User: The target is the DUF3630 family protein from Pseudoalteromonas xiamenensis, and the binder is a 66-residue minibinder.
Target sequence: MTTLHFDEQHAIIWVKPDLFPYQEEFELWATVFLHHDALTWLEMHTGADRCQVRFRFQEESFNLNYDYYSDSIWINPEGIEAEALLLQLHKIF
Starting binder: VTPEQADTPEDLIAAGLAIIEDVMAAKRAGEDPDEVERRYEERARRFKSKSFARLLFALIRLVLSR

In silico complex, binder last:
């Protein structure tokens, strides 16, 4: 079971899977998590501390982030227009 | 690469993705979700890594719940 929490104050969605993927498993997990007709996978960036998948919802861009230190996963919008859609995005999960 | 042959992280991910793609295809074809879950969880159990198999169980269920 994956639990989502909309944090309006910080304009993010916290994502809490029951089983957090290991670093090497994140891409597979994210492929399934973002598997929805309304979403388009754009690109993935892997850094030393974090992995990020950029995706599109209703013509706006968002990031799905995984922090290896804290085992944290969250979604942030890219700009004001995306921020306005964040609640709608939350509802499709 | 099969679950039994997957020794490297790259092979694990490739074999796992193949299973997930098959589950997505079975759901799209309208197959019975209980049968699809049983079939592909059985295949996922063939991985040597128990933690990876448990991740795949969770992912299979997520695909089928949507």
């Amino acid at each position: 079971m994956t639990t989502l929490h909309f944090d309006e104050q910080h304009a993010i969605i916290w994502v809490k899977p029951d089983l957090f993927p290991y670093q090497e498993e994140f891409e597979l997990w994210a492929t399934v998590f973002l598997h929805h007709d309304a979403l388009t996978w754009l690109e993935m960036h892997t850094g030393a501390d974090r992995c990020q998948v950029r995706f599109r919802f209703q013509e706006e861009s968002f990031n799905l982030n995984y922090d290896y230190y804290s085992d944290s996963i969250w979604i942030n919008p890219e700009g004001i227009e995306a921020e306005a859609l964040l609640l709608q995005l939350h509802k499709i999960f | 690469v099969t679950p039994e042959q997957a020794d490297t992280p790259e092979d694990l991910i490739a074999a796992g993705l193949a299973i997930i793609e098959d589950v997505m295809a079975a759901k799209r074809a309208g197959e019975d979700p209980d049968e699809v879950e049983r079939r592909y969880e059985e295949r996922a159990r063939r991985f040597k890594s128990k933690s990876f198999a448990r991740l795949l169980f969770a992912l299979i269920r997520l695909v089928l719940s949507r």
Every structure here, and every gain, loss or tie between designs, is a computed estimate rather than a measurement. The first mutation is leucine 17 to isoleucine, in the binder's helix 1. How does it do?

Expert: It ranks worse than the starting design, which stays the running best. Leu17 packs against the target's Leu28, while Ile17 only grazes it. Both side chains are greasy and equal in size, so the likely difference is shape: isoleucine branches closer to the backbone.

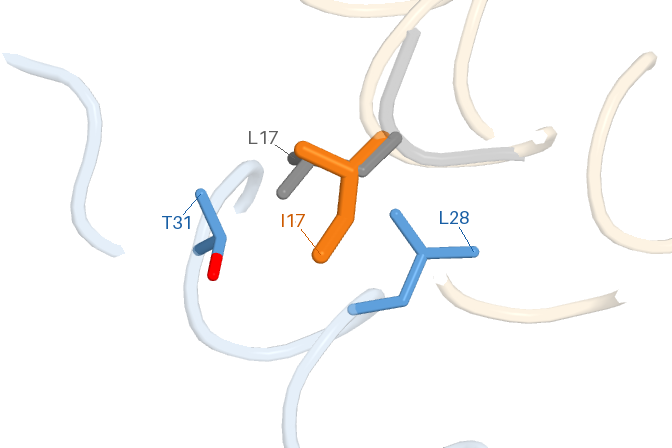
Leucine 17 to isoleucine on the binder, with the old side chain gray, the new one orange and the target's Leu28 and Thr31 blue. In every panel, a dashed line is a polar contact in that particular model; only those that persist from model to model count as bonds in the text.

User: Next is phenylalanine 52 to leucine, in helix 3. Does a smaller greasy side chain serve there?

Expert: The design ranks about level with the running best, so nothing is carried forward. Phe52 packs on the target's Glu25 and Leu28. Leu52 loses that packing, but its backbone hydrogen-bonds to Glu25. Nearby, the binder's Ser51 gains a hydrogen bond to Glu25 and packs on Tyr22, while Met24 and Leu62 lose their packing on Val32. A plausible reading is that these gains and losses roughly cancel.

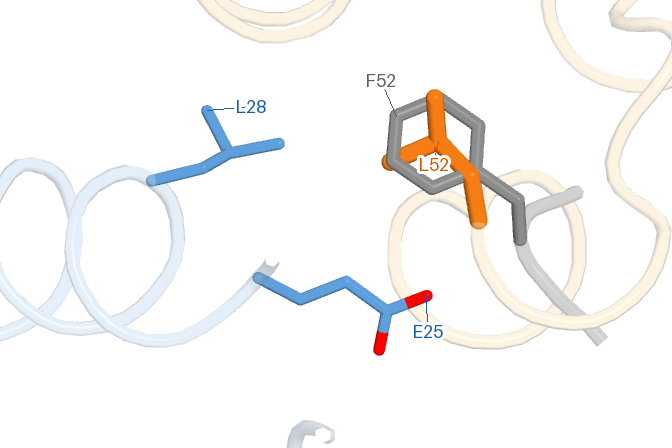
Phenylalanine 52 to leucine on the binder, near the target's Glu25 and Leu28.

User: And phenylalanine 52 to asparagine, which puts a polar group in the same place?

Expert: There is again no clear change, and the starting design remains the running best. Asn52 makes only slight contact with the target's Glu25 and none with Leu28. Around it, the binder's Ile13 reaches Glu27, Leu17 trades Leu28 for Thr31, and Ser51 hydrogen-bonds to Glu25, but Met24 and Leu62 let go of Val32. The contacts don't explain why so much lost packing costs so little.

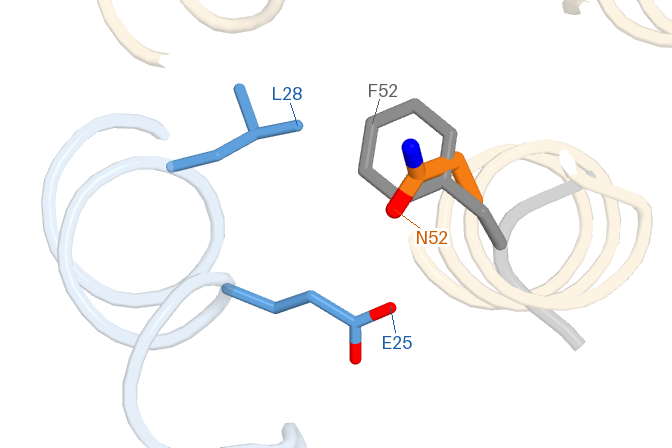
Phenylalanine 52 to asparagine on the binder, near the target's Glu25 and Leu28.

User: Now two mutations together: alanine 58 to isoleucine in helix 3, and arginine 66 to tyrosine in the loop at the chain's end. What happens?

Expert: This design is expected to be a weaker binder, and it is dropped. In the running best, Ala58 lightly touches the target's Leu19. Arg66 does much more: its side chain hydrogen-bonds to the backbone of Val32, Phe33 and His35, and it packs on Phe33. With both mutations, the model no longer settles on a reliable placement, so there are no new contacts to read. Losing arginine's hydrogen bonds may matter, but the pair can't be separated.

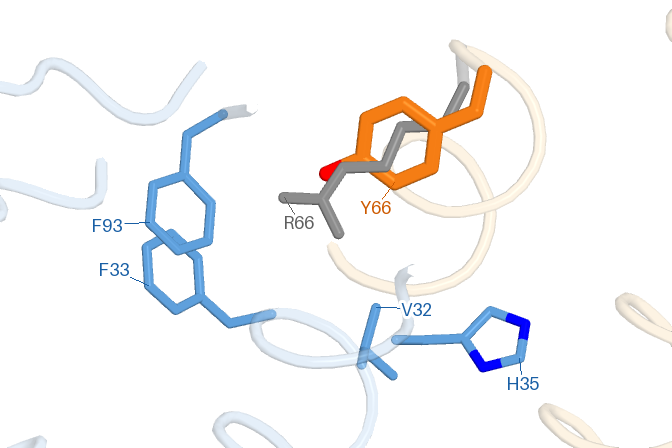
Arginine 66 to tyrosine, laid onto the earlier design's pose, with the target's Val32, Phe33, His35 and Phe93.

User: What about leucine 59 to methionine, in helix 3?

Expert: The modelled interface deteriorates, and the mutation is not kept. Leu59 packs on the target's Leu28, Trp29 and Val32 at once. With Met59, the binder's position becomes too uncertain to trust. Methionine is also greasy, but it is longer and more flexible, which perhaps makes it a poorer fit among those three residues.

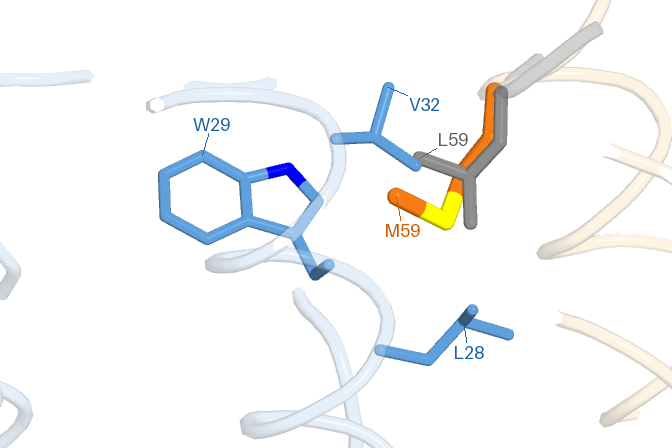
Leucine 59 to methionine on the binder, with the target's Leu28, Trp29 and Val32.

User: Another pair: methionine 24 to leucine in helix 1, and serine 51 to valine in helix 3. Better or worse?

Expert: Worse, so the running best is unchanged. Met24 packs on the target's Val32 and His35, and Ser51 just brushes Tyr22. Once both are replaced, the predicted complex is not dependable enough to show new contacts. Leucine's shorter reach may be part of the trouble, though valine 51 could equally contribute.

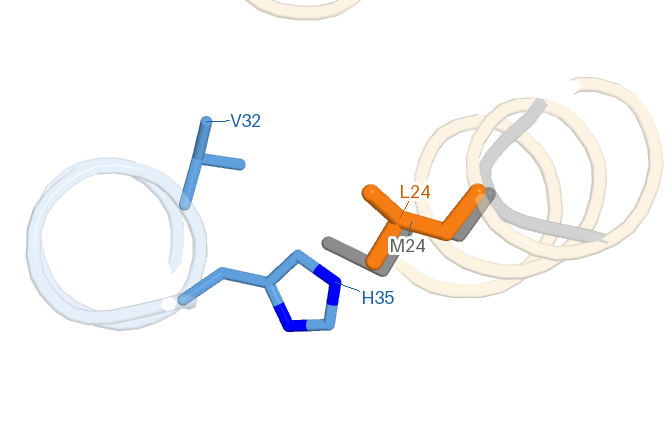
Methionine 24 to leucine, laid onto the earlier design's pose, with the target's Val32 and His35.

User: Arginine 66 comes up again, this time alone, as arginine 66 to methionine. Can a greasy side chain hold that end?

Expert: The design ranks worse and goes no further. Arg66's hydrogen bonds to the backbone of the target's Val32, Phe33 and His35 disappear, as does its packing on Phe33. Met66 makes only passing contact with Val32, His35 and His36. The probable reason is that methionine's uncharged, greasy side chain can't replace those hydrogen bonds.

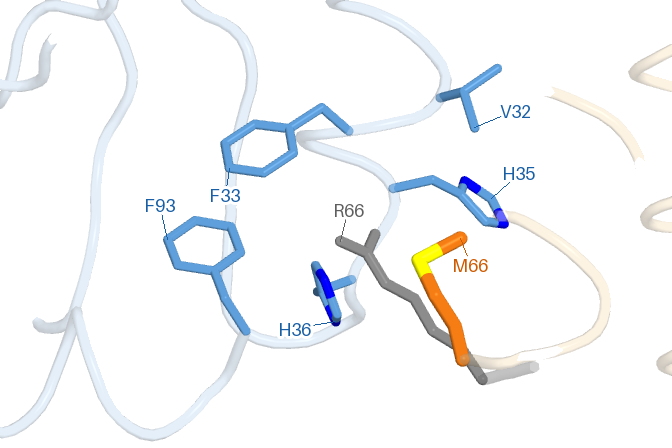
Arginine 66 to methionine on the binder, with the target's Val32, Phe33, His35, His36 and Phe93.

User: Next is leucine 12 to arginine in helix 1, where the leucine has no steady contact with the target. Does a charge help?

Expert: Yes, this one ranks better and becomes the new running best. Arg12 comes just close enough to touch the target's Glu24, so the contact gained is small. The inference is that a polar side chain suits this position better than a greasy one with nothing to pack against.

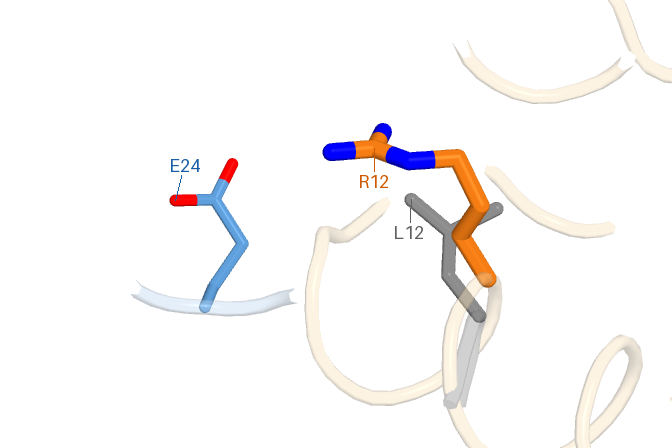
Leucine 12 to arginine on the binder, with the target's Glu24.

User: Starting from the Arg12 design, consider leucine 59 to tyrosine with leucine 62 to tyrosine, both in helix 3. Do two aromatic rings improve the packing?

Expert: The design ranks far worse, so Arg12 alone is carried on. Yet Tyr59 still packs on the target's Leu28, Trp29 and Val32, and Tyr62 still packs on Val32. Elsewhere on the binder, Leu17 and Met24 gain packing on Thr31 and Ile20 gains it on Leu28, while Phe52 loses Glu25. The contact list doesn't account for so large a drop. Tyrosine's extra bulk and polar hydroxyl may strain a greasy, close-fitting region.

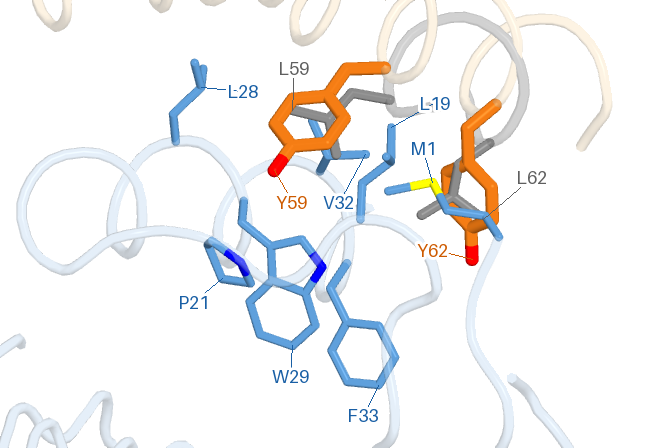
Leucines 59 and 62 to tyrosine on the binder, with the target's Met1, Leu19, Pro21, Leu28, Trp29, Val32 and Phe33.

User: Here is methionine 24 to arginine, combined with arginine 66 to tyrosine. How does that compare?

Expert: It is expected to be a weaker binder than the running best, which stays in place. Arg24 keeps the packing on the target's His35 but loses Val32. Tyr66 keeps one backbone hydrogen bond, to Phe33, and adds a hydrogen bond and packing at His36, but the bonds to Val32 and His35 are gone. The binder's Ile13 also gains packing on Leu28. A charged side chain is probably a poor partner for greasy Val32, though the result belongs to the pair.

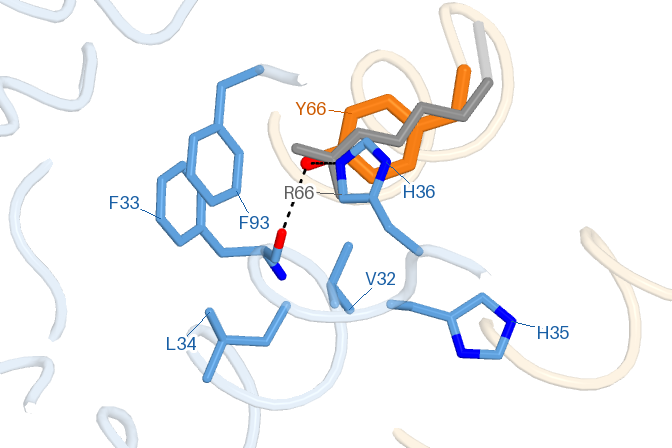
Arginine 66 to tyrosine on the binder, with the target's Val32, Phe33, Leu34, His35, His36 and Phe93.

User: Does position 12 need its charge? Try arginine 12 to glutamine.

Expert: The two designs rank about the same, and Arg12 is retained. Arg12 lightly touches the target's Glu24, and Gln12 touches Glu25 just as lightly. It seems that being polar matters more here than carrying a positive charge.

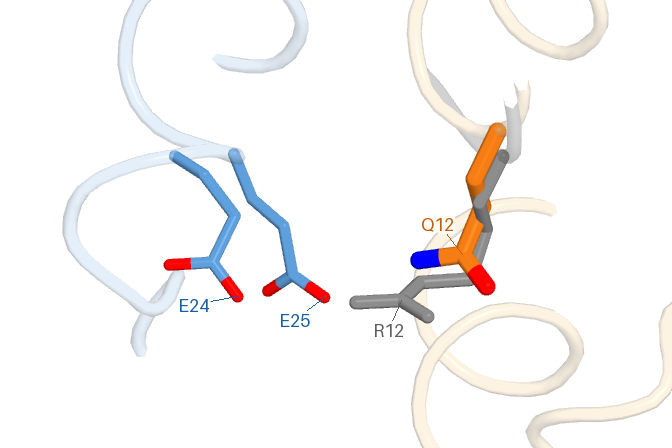
Arginine 12 to glutamine on the binder, with the target's Glu24 and Glu25.

User: Now leucine 17 to alanine in helix 1, together with serine 49 to arginine in a loop. What do they do as a pair?

Expert: Together they rank better, and both mutations enter the new running best. The contacts offer little explanation: Ala17 only skims the target's Leu28, where Leu17 packed on it, and residue 49 has no steady contact either before or after. Neither mutation can be given the credit separately.

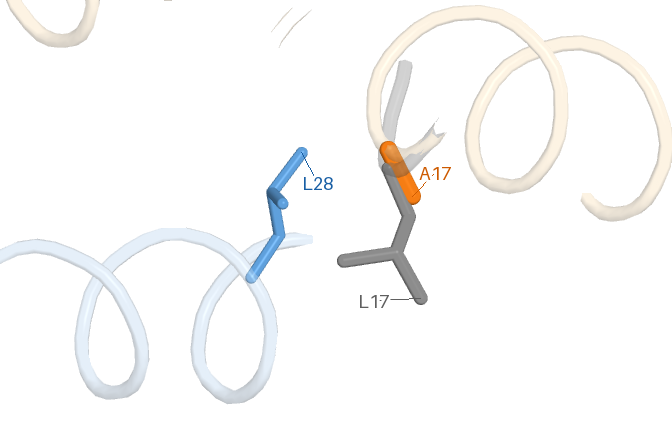
Leucine 17 to alanine on the binder, with the target's Leu28.

User: From that design, isoleucine 13 to arginine puts a positive charge in helix 1, facing the target's acidic residues. Does it pay off?

Expert: No, the modelled interface deteriorates and Ile13 stays. Ile13 packs on the target's Glu24 and Glu25. Arg13 moves to Glu27 instead, packing there and forming a salt bridge. The binder's Pro9 picks up packing on Glu24, but Val63 loses Val32. The new charge pairing apparently doesn't make up for the packing given up.

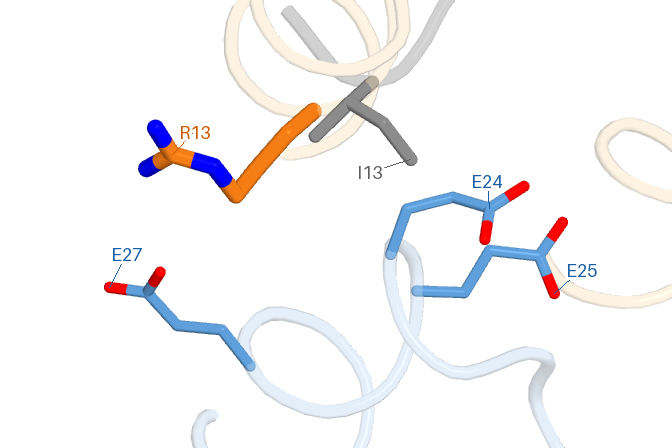
Isoleucine 13 to arginine on the binder, with the target's Glu24, Glu25 and Glu27.

User: Back to position 52, with phenylalanine 52 to isoleucine. Where does that land?

Expert: Far below the running best, so Phe52 is kept. Ile52 barely meets the target's Glu25 and loses Leu28. Ser51 gains packing on Tyr22, while Val63 drops Val32. Lost contact alone is not a sufficient reason, because asparagine lost about as much in the starting design and held level. Isoleucine's branching near the backbone may add to the problem.

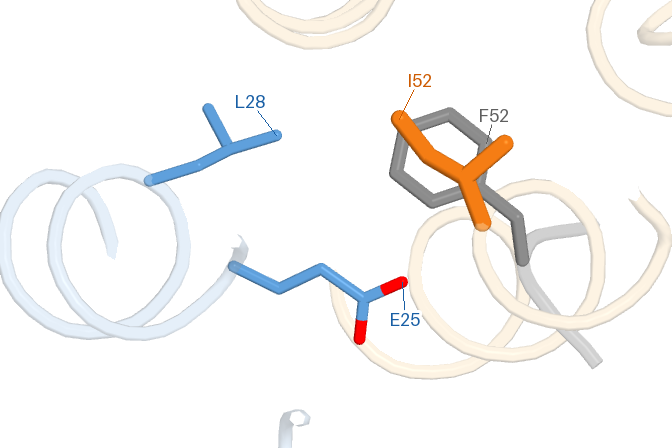
Phenylalanine 52 to isoleucine on the binder, with the target's Glu25 and Leu28.

User: Suppose the same phenylalanine 52 to isoleucine is joined by alanine 17 to leucine, restoring the original residue in helix 1. Does that change the picture?

Expert: This pair also ranks far worse and is set aside. Leu17 now packs on the target's Leu28 and Thr31, and Ile52 packs on Leu28 but not Glu25. Ser51 adds packing on Tyr22 and a hydrogen bond to Glu25. Isoleucine 52 does badly without Leu17 too, so the extra greasy contact evidently doesn't rescue it.

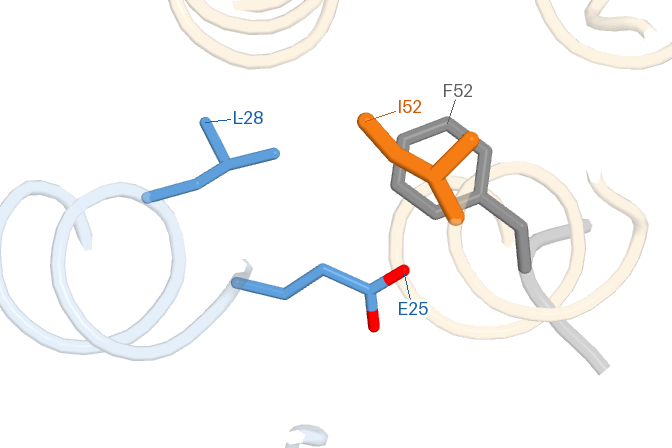
Phenylalanine 52 to isoleucine on the binder, shown for the paired design, with the target's Glu25 and Leu28.

User: What if position 13 takes an aromatic side chain, isoleucine 13 to tyrosine?

Expert: The prediction is a much weaker binder, and the running best holds. Tyr13 leaves the target's Glu24 and Glu25 to pack on Glu27 and Leu28. Other binder residues gain contacts: Arg49 forms a salt bridge with Glu24, Ser51 packs on Tyr22, and Leu55 packs on Pro21. Val63 loses Val32. Tyrosine is much larger than isoleucine, so it may disturb how the helix sits, but the contact count alone wouldn't foretell this drop.

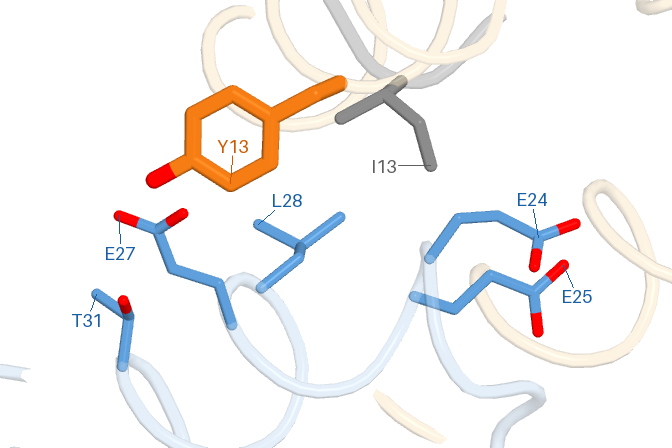
Isoleucine 13 to tyrosine on the binder, with the target's Glu24, Glu25, Glu27, Leu28 and Thr31.

User: And arginine 12 to leucine with alanine 17 to leucine, which returns both helix 1 positions to their starting residues?

Expert: The design ranks far worse, so Arg12 and Ala17 remain. Leu12 has no steady contact, and neither does Arg12 in the running best. Leu17 regains its packing on the target's Leu28, and Arg49 gains a salt bridge with Glu24. Swapping a polar residue for a greasy one at an unpacked position is a likely cost, but the two reversals aren't separated.

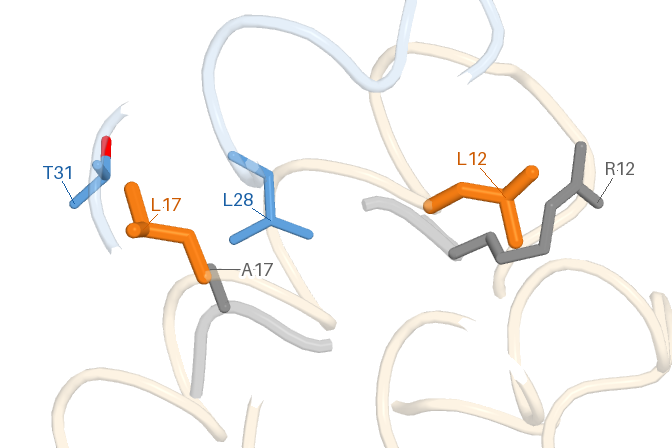
Arginine 12 and alanine 17 to leucine on the binder, with the target's Leu28 and Thr31.

User: Next, phenylalanine 52 to alanine and leucine 55 to arginine, both in helix 3. Can new polar contacts offset a smaller side chain?

Expert: Not in this prediction: the pair ranks far worse and is rejected. Arg55 gains plenty, with a salt bridge to the target's Glu25, a hydrogen bond to the backbone of Phe20, and packing on Pro21, Tyr22 and Glu25. Ala52, however, loses all steady contact, where Phe52 packed on Glu25 and Leu28. Alanine is probably too small to reach the target, though arginine 55 may share the blame.

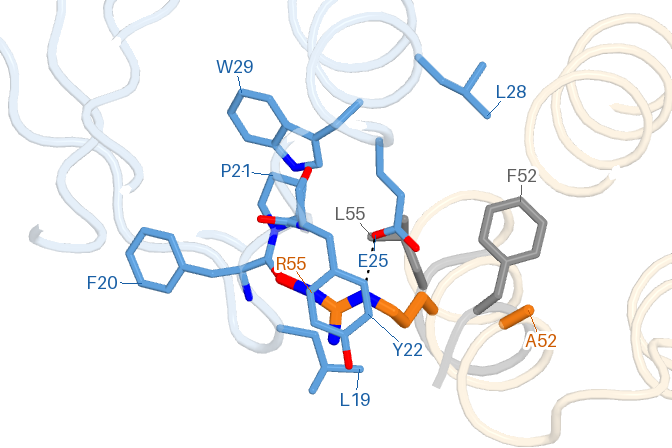
Phenylalanine 52 to alanine and leucine 55 to arginine on the binder, with the target's Leu19, Phe20, Pro21, Tyr22, Glu25, Leu28 and Trp29.

User: Then isoleucine 13 to threonine and phenylalanine 52 to proline. What does that pair do?

Expert: It ranks far worse, and the running best is unchanged. Ile13's packing on the target's Glu24 and Glu25, and Phe52's on Glu25 and Leu28, can't be traced any further, because the complex is no longer modelled with confidence. Proline tends to disrupt helices, and position 52 lies in one, so that is a reasonable suspicion. Threonine's effect remains unknown.

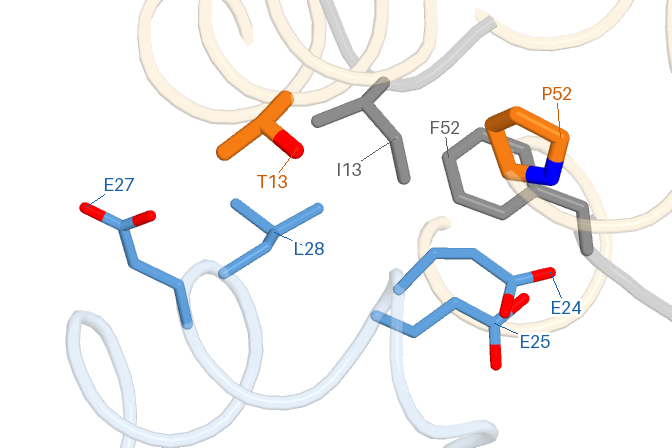
Isoleucine 13 to threonine and phenylalanine 52 to proline on the binder, with the target's Glu24, Glu25, Glu27 and Leu28.

User: Which design is the overall best, and what does this target want from a binder?

Expert: The best is the starting design with three mutations: leucine 12 to arginine, leucine 17 to alanine and serine 49 to arginine. It ranks far better than the start, with a confidently predicted interface.
Final binder: VTPEQADTPEDRIAAGAAIIEDVMAAKRAGEDPDEVERRYEERARRFKRKSFARLLFALIRLVLSR

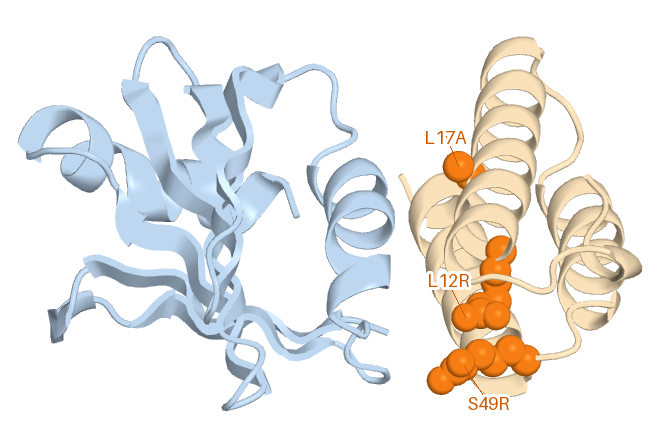
The whole final complex, with the target pale blue, the binder pale orange, and the side chains that differ from the start as orange spheres.

User: Which positions carry that interface, and what should a designer avoid?

Expert: The predictions favor two helices laying greasy side chains along the target's Leu28, Trp29 and Val32, beside Glu24 and Glu25. In helix 1, Ile13, Ile20 and Met24 do this work. Position 13 favors a medium-sized greasy residue: arginine and tyrosine both rank lower there, even with new contacts. Met24 is best left alone, although its replacements were only tried in pairs.

In helix 3, the carriers are Phe52, Leu55, Leu59, Leu62 and Val63. Leu59 looks demanding, since even methionine does worse. Position 52 is harder to read: leucine and asparagine hold level in the starting design, but isoleucine falls far behind in the later one. Ile20 and Val63 are untested, and Leu55 was changed only alongside Phe52.

At the chain's end, Arg66 is favored for its hydrogen bonds to the target's backbone at Val32 and Phe33. Methionine loses them, and tyrosine appears only in weaker pairs.

Away from the packed core, position 12 favors a polar side chain, either arginine or glutamine. Alanine 17 and arginine 49 are favored as a pair, for reasons the contacts don't reveal. The main thing to avoid is trading well-placed greasy packing for bulk or charge just because it adds contacts: several designs here gain salt bridges or packing and still rank far worse.